Student: The target is a DUF1579 domain-containing protein from Nocardia: MAAQLVELGVLVGTWEVNSPQFPGPPGRTVVEWLADGAYLLLRDTVPEPGPSGTWVIGADDDEQGLTVLHHDERGVSRVYRSAFGGGHWRVWRDAPGFSQRFTATLDETGTTLRGAWETSADGARWEHDFDLIYRRIG

The starting nanobody, numbered sequentially like the target, is: QVQLVESGGGLVQPGGSLRLSCAASRSLSSNADMGWYRQAPGKERESVASHEYDGRLKYADSVKGRFTISRDNAKNTVYLQMNSLKPEDTAVYYCTTVFDPGPGPSWGQGTQVTVSS

Structure prediction before any mutation:
Amino acid sequence: MAAQLVELGVLVGTWEVNSPQFPGPPGRTVVEWLADGAYLLLRDTVPEPGPSGTWVIGADDDEQGLTVLHHDERGVSRVYRSAFGGGHWRVWRDAPGFSQRFTATLDETGTTLRGAWETSADGARWEHDFDLIYRRIG
Amino acid sequence: QVQLVESGGGLVQPGGSLRLSCAASRSLSSNADMGWYRQAPGKERESVASHEYDGRLKYADSVKGRFTISRDNAKNTVYLQMNSLKPEDTAVYYCTTVFDPGPGPSWGQGTQVTVSS
């Protein structure tokens, strides 16, 4: 198992998810190991009509780092790359017209993960999209 | 913080038309869907139409062929064109924005549509 995937295991548990830009009831993310610790599953659920979705995270066979498979009820199917270390989490994908990146920091107590999504139309200029604040509840 | 403001509701006779608008106070996430829900007295809130982030459109079976959703990203606005209105379309219509990963949905305050003789 790649060291980054083991380190990302600090996120295992249950989290409430909020955004300062989009107030409303919180989302919920459950993070758990699958296949005896071979990879992580993040399962998002939200009050209707929010889409539920999943991230499946594993070690990249060909490169250092992680791969993330994102599927949700809207029919989204995306592949991201990811890196994790020292409480810092990066997730990104390069796509024509709609590149995305997420950067987040886990606090020293392991109870609050503060992140931001950004987008880029050209892969060079990046704009803030919205923030996500994850707070551990289990 | 986003605010969603619906407008364009009112009283109309059966067979008539209305156009609803939902204006957002900021740019929505490029990953966000916008949708219309409605709630009639004594009923649960139900989906009406959705404009997906990637341009796909979804409609409830009860409104297919009569309602059309459209989106103007430059104005941060989604529209619902309602044709061939029936008394069973009477409801408060709500606008919402949703995405994953994300928080729970953001809702507007609603606009009343009444279809009556």

All structures and binding effects here are computed, not measured.

In the binder, Ser30 touches target Phe98, and Pro101 rests against target Trp55 and Trp117. Does S30P/P101S make the association less stable?

Tutor: Yes, it is predicted to become less stable. Pro30 adds target Thr119, but Ser101 loses Trp55. A small polar side chain may suit those tryptophans less than proline's ring does.

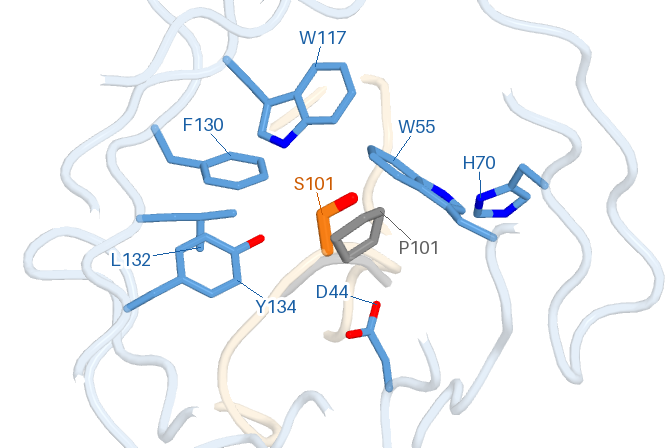
P101S near target Trp55 and Trp117, with the old side chain gray, the new one orange and target residues blue. Throughout, dashed lines are the polar contacts of just the one model drawn; the description keeps to bonds found in a majority of the models.

Student: At the same positions, is S30R/P101I likely to strengthen binding?

Tutor: No, it is expected to weaken it. Arg30 hydrogen-bonds to the backbone of target Gly97, while Ile101 trades target Trp117 for His70. Shape may matter at 101, though either change could be responsible.

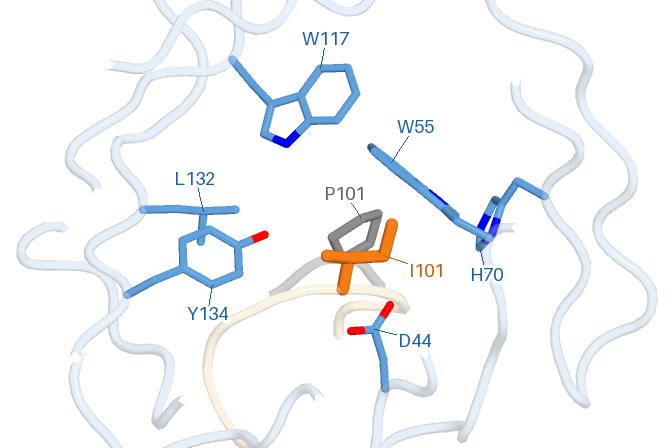
P101I beside target Trp55, His70 and Trp117.

Student: Binder Thr96 grazes target Pro49, and Phe99 contacts target Phe22 and Phe130. Is T96K/F99M worth pursuing for binding?

Tutor: No, predicted binding is far worse. Lys96 hydrogen-bonds to Pro49's backbone and Met99 still reaches both phenylalanines, but methionine may be a poor substitute for ring-against-ring packing.

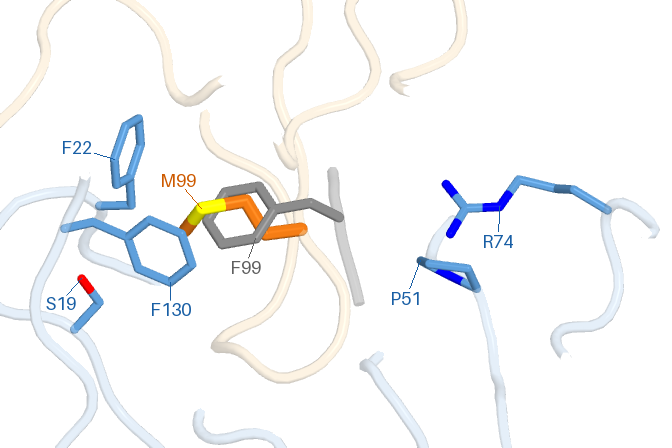
F99M near target Phe22 and Phe130.

Student: Binder Asp100 touches target Asp44, Pro51 and Asp72 and hydrogen-bonds to His70, while Gly104 shares a backbone hydrogen bond with target Pro25. Does D100Y/G104D compromise recognition?

Tutor: Yes, severely, in the prediction. This candidate cannot be placed reliably, so its contacts are unknown. Added bulk or lost glycine flexibility might disrupt the CDR3 loop.

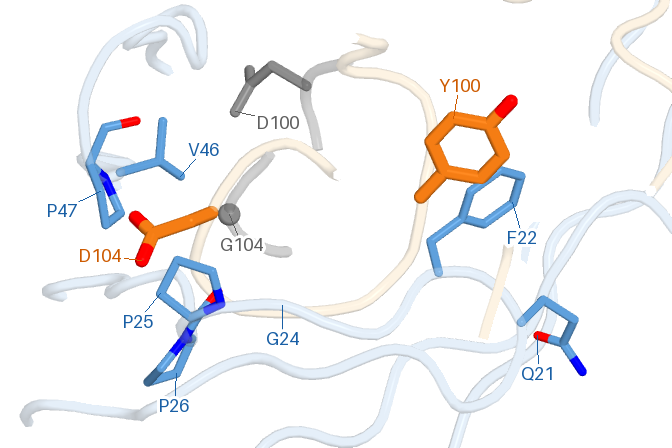
D100Y/G104D laid onto the parent's pose, near target Phe22, Pro25 and Val46.

Student: Binder Arg26 touches target Gln21 and Phe22 and hydrogen-bonds to Asp129's backbone; Ser106 bonds to target Pro23's backbone. Is R26Y/S106A a stronger binder than the parent, still the starting design, or a weaker one?

Tutor: A much weaker one, as modelled. Tyr26 keeps the backbone bond and adds one to target His128, but Ala106 only brushes Phe22. Losing the serine's bond and nearby packing may outweigh that gain.

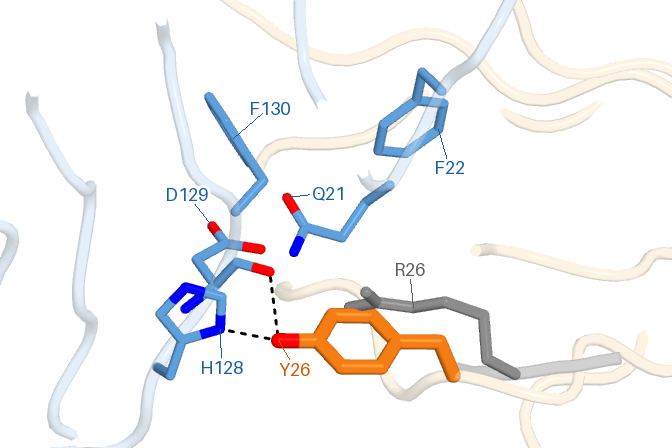
R26Y beside target His128 and Asp129.

Student: Binder Val98 lies against target Pro49, Gly50 and Pro51, and Ser106 has that backbone bond. Does V98M/S106Y damage binding?

Tutor: It doesn't; predicted binding improves, and this becomes the parent. Met98 keeps both prolines, and Tyr106 lies against target Phe22 and Pro23. An aromatic ring plausibly suits that nonpolar patch, though the credit cannot be divided.

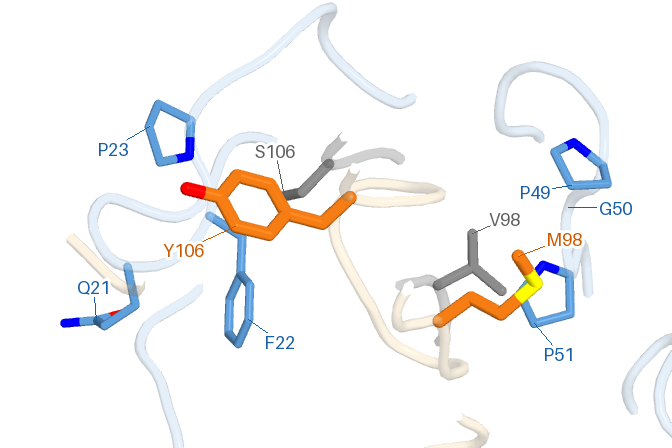
V98M/S106Y with target Phe22, Pro23, Pro49 and Pro51.

Student: Binder Tyr53, in CDR2, touches target Val76, and Pro105 meets target Val46, Pro47 and Pro49. Does Y53F/P105I destabilize the association?

Tutor: Yes, computed stability falls. Phe53 retains Val76, while Ile105 gives up Val46 and Pro47 for target Gly50. Proline's rigid bend may fit this stretch better.

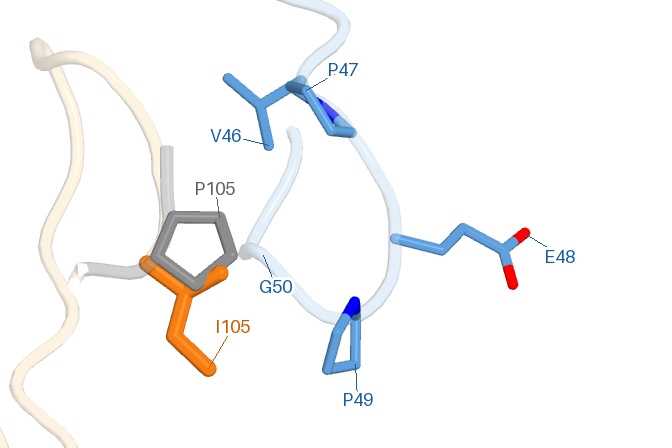
P105I alongside target Val46 through Gly50.

Student: Binder Gly102 skims target Val46, Phe130 and Leu132, and Tyr106 covers target Phe22 and Pro23. Is G102L/Y106I likely to strengthen binding?

Tutor: No, a large weakening is predicted. Leu102 reaches target Val17, Gly27, Asp44, Leu132 and Tyr134, but Ile106 loses Pro23 and binder Phe99 loses Phe130. Filling that space may displace the loop.

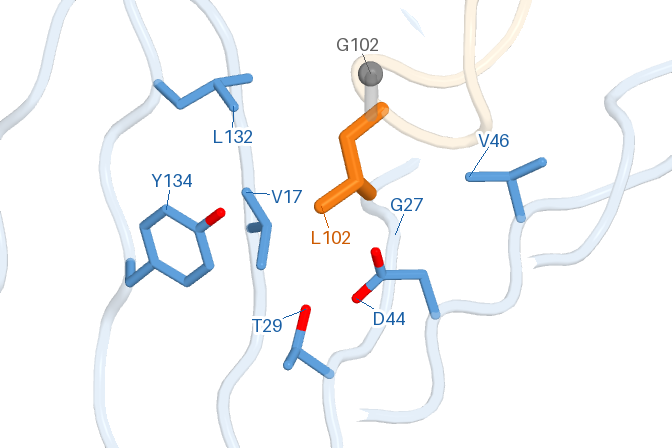
G102L among target Val17, Asp44, Leu132 and Tyr134.

Student: With binder Pro101 on the target's tryptophans and Tyr106 on its Phe22 and Pro23, is P101I/Y106V worth pursuing?

Tutor: No, it is expected to bind far worse. Ile101 keeps both tryptophans and adds target His70, but Val106 loses Pro23. Valine may be too short to replace the ring.

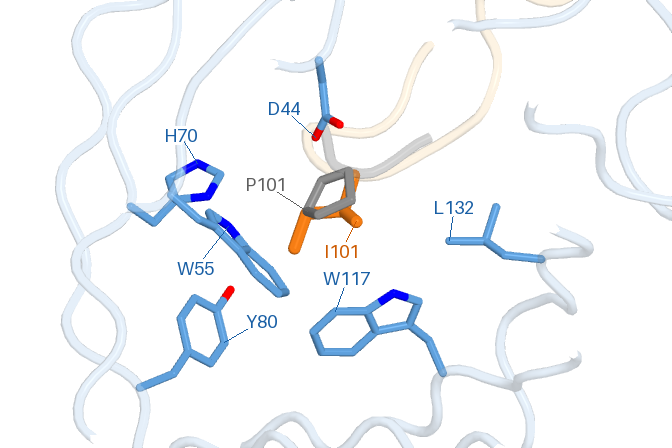
P101I with target Trp55, His70 and Trp117.

Student: Binder Arg26 now holds target Asp129 by a salt bridge and a bond to its backbone; Thr97 touches target Phe22. Does R26E/T97V compromise recognition?

Tutor: Yes, modelled recognition suffers greatly. Glu26 finds no lasting partner, and Val97 hardly reaches Phe22. Reversing the charge probably turns attraction to Asp129 into repulsion.

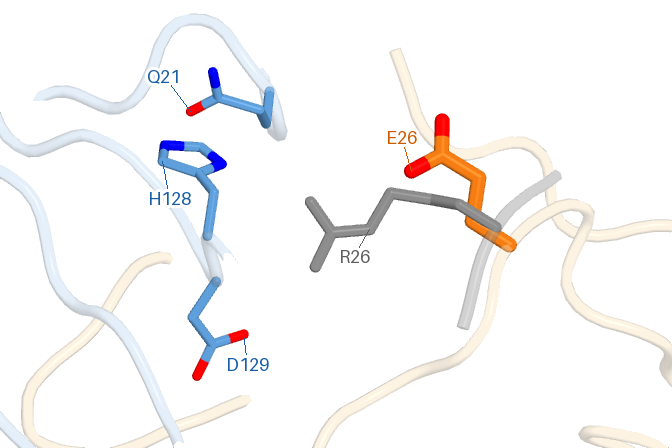
R26E near target His128 and Asp129.

Student: Binder Asn31 hydrogen-bonds to target Arg74 and Arg78 and touches Phe98; binder Met98 meets target Pro49 and Pro51. Is N31H/M98V stronger or weaker than the parent?

Tutor: Weaker, by prediction. Val98 regains its original contacts, while His31 touches target Phe130 and leaves both arginines. Asparagine's amide probably suits them better, though removing methionine may also cost something.

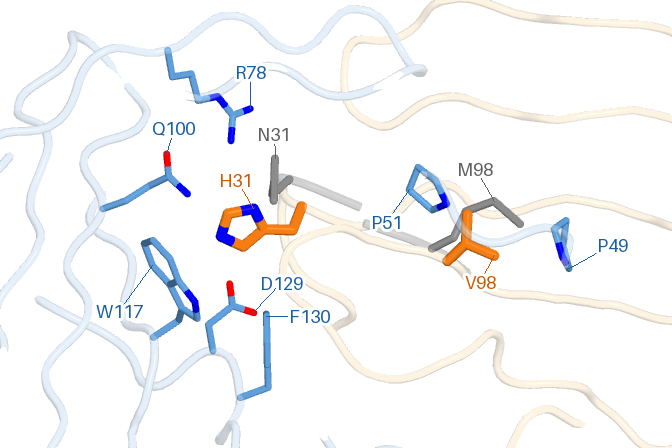
N31H/M98V with target Pro49, Pro51, Arg78 and Phe130.

Student: Binder Pro105 sits against target Val46, Pro47 and Pro49, and Tyr106 against target Phe22 and Pro23. Does P105K/Y106V damage binding?

Tutor: It does; predicted binding suffers badly. No trustworthy arrangement emerges, so contacts cannot explain it, but removing neighbouring rings might cost both loop shape and packing.

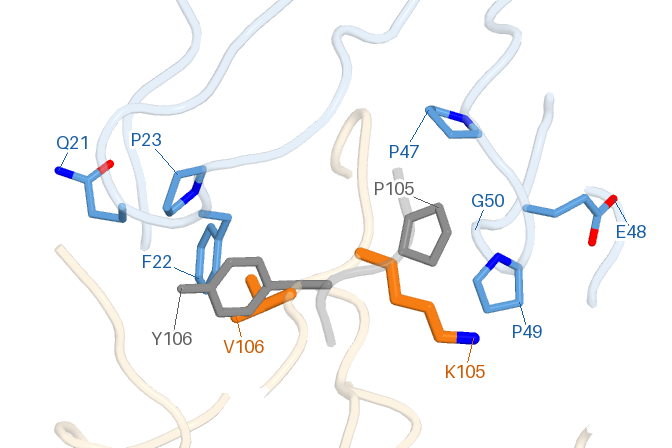
P105K/Y106V with target Phe22, Pro23, Pro47 and Pro49.

Student: Binder Ser30 touches target Phe98; Asp100 touches target His70 and Asp72, close to Asp44. Does S30N/D100S make the association less stable?

Tutor: No, it is predicted to become more stable, and this candidate is the new parent. Asn30 keeps Phe98, and Ser100 contacts target Pro51 and Asp72. Removing a negative charge beside two aspartates likely relieves repulsion, although Asn30 may contribute.

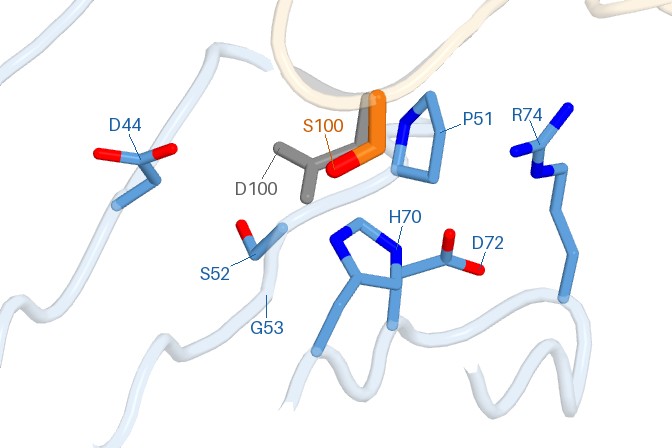
D100S near target Asp44, Pro51 and Asp72.

Student: Binder Glu52 grazes target Arg74, and Phe99 meets target Phe22 and Phe130. Is E52D/F99I likely to strengthen binding?

Tutor: No, computed binding weakens sharply. Asp52 has no persistent contact, and Ile99 retains both partners. As with methionine, touching those rings may not replace aromatic packing.

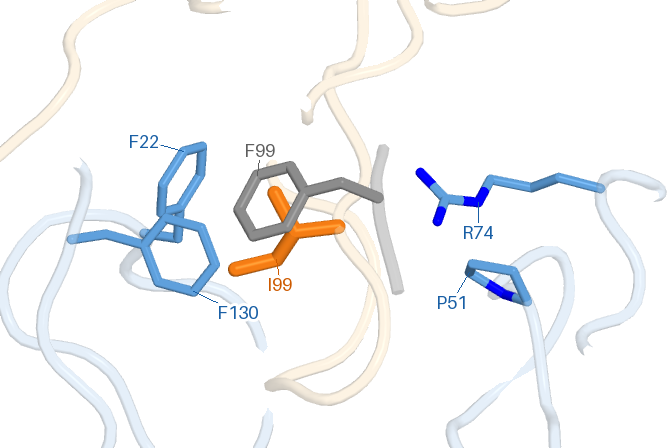
F99I beside target Phe22 and Phe130.

Student: Binder Asp33 forms a salt bridge with target Arg74, and Tyr106 still covers target Phe22 and Pro23. Is D33Y/Y106S worth pursuing?

Tutor: No, it is modelled to bind far worse. Tyr33 touches Arg74 without pairing charges, and Ser106 scarcely reaches its patch. Both losses plausibly matter.

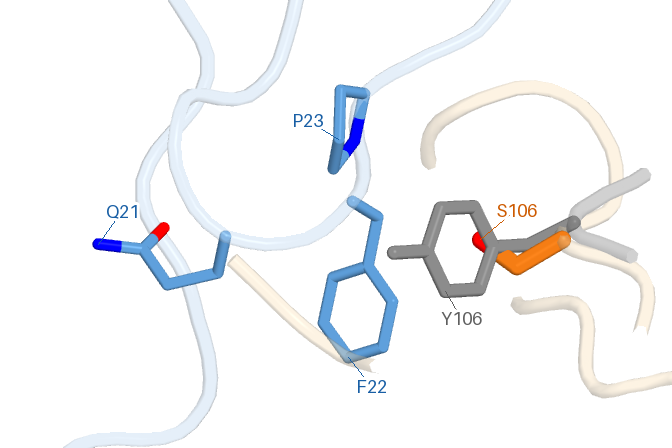
Y106S near target Gln21, Phe22 and Pro23.

Student: Binder Tyr53 rests on target Val76, with Tyr106 as before. Does Y53W/Y106S compromise recognition?

Tutor: Yes, predicted recognition declines. Trp53 adds target Arg78, and Ser106 recovers its bond to target Pro23's backbone. These may only partly offset losing the ring at 106.

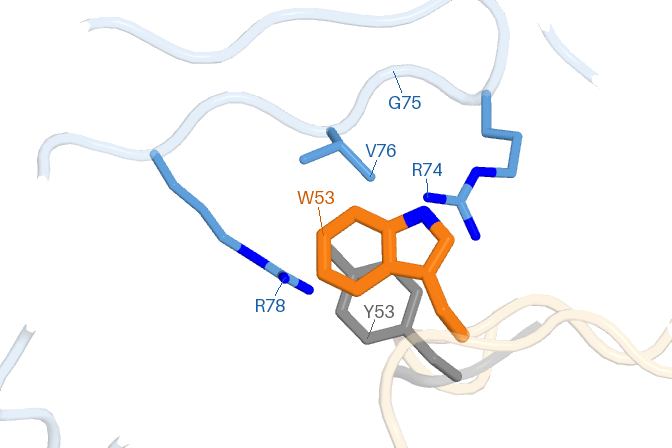
Y53W beside target Val76 and Arg78.

Student: Binder Ser29 hydrogen-bonds to target Asp129, and Ser100 touches target Pro51 and Asp72. Is S29K/S100L stronger or weaker than the parent?

Tutor: Much weaker, as computed. Lys29 loses that bond and only brushes target Thr119. Leu100 adds target Asp44 and Ser52, but a bulky hydrocarbon probably fits poorly among acidic groups.

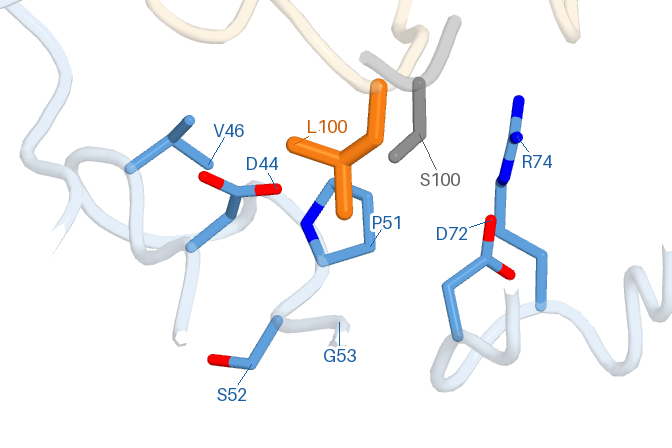
S100L among target Asp44, Pro51, Ser52 and Asp72.

Student: Which design comes out best overall?

Tutor: The one carrying S30N/V98M/D100S/S106Y, predicted to bind far better than the start, with a confidently modelled interface: QVQLVESGGGLVQPGGSLRLSCAASRSLSNNADMGWYRQAPGKERESVASHEYDGRLKYADSVKGRFTISRDNAKNTVYLQMNSLKPEDTAVYYCTTMFSPGPGPYWGQGTQVTVSS

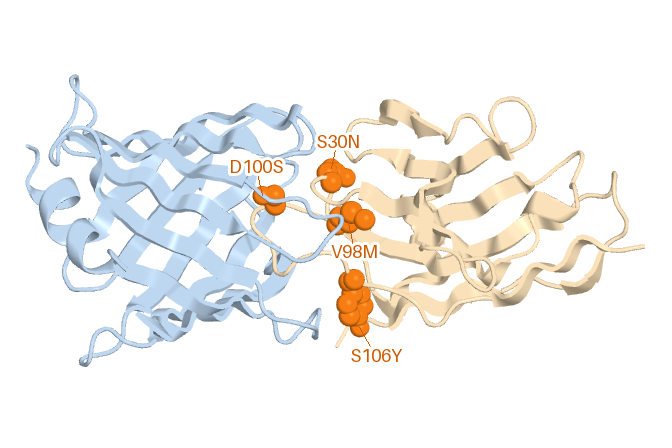
The final complex, with the target pale blue, the binder pale orange and side chains differing from the start as orange spheres.

Student: What does this target want from a binder?

Tutor: The changes come in pairs, so individual preferences are inferences. In CDR3, the predictions favor rings against the target's nonpolar surfaces: Phe99 on target Phe22 and Phe130, Pro101 on target Trp55 and Trp117, Pro105 on target Pro47 and Pro49, and Tyr106 on target Phe22 and Pro23. Binder Met98 supplies nonpolar contact with target Pro49 and Pro51, while position 100 does best small and uncharged beside the target's aspartates.

In CDR1, they favor polar complements: Arg26 and Ser29 for target Asp129, Asn31 for target Arg74 and Arg78, and Asp33 for target Arg74.

They disfavor replacing those CDR3 rings, facing acid with acid, and adding bulk at binder positions 100 or 102. Extra contacts alone are a poor guide, since a side chain can touch more of the target while predicted binding falls.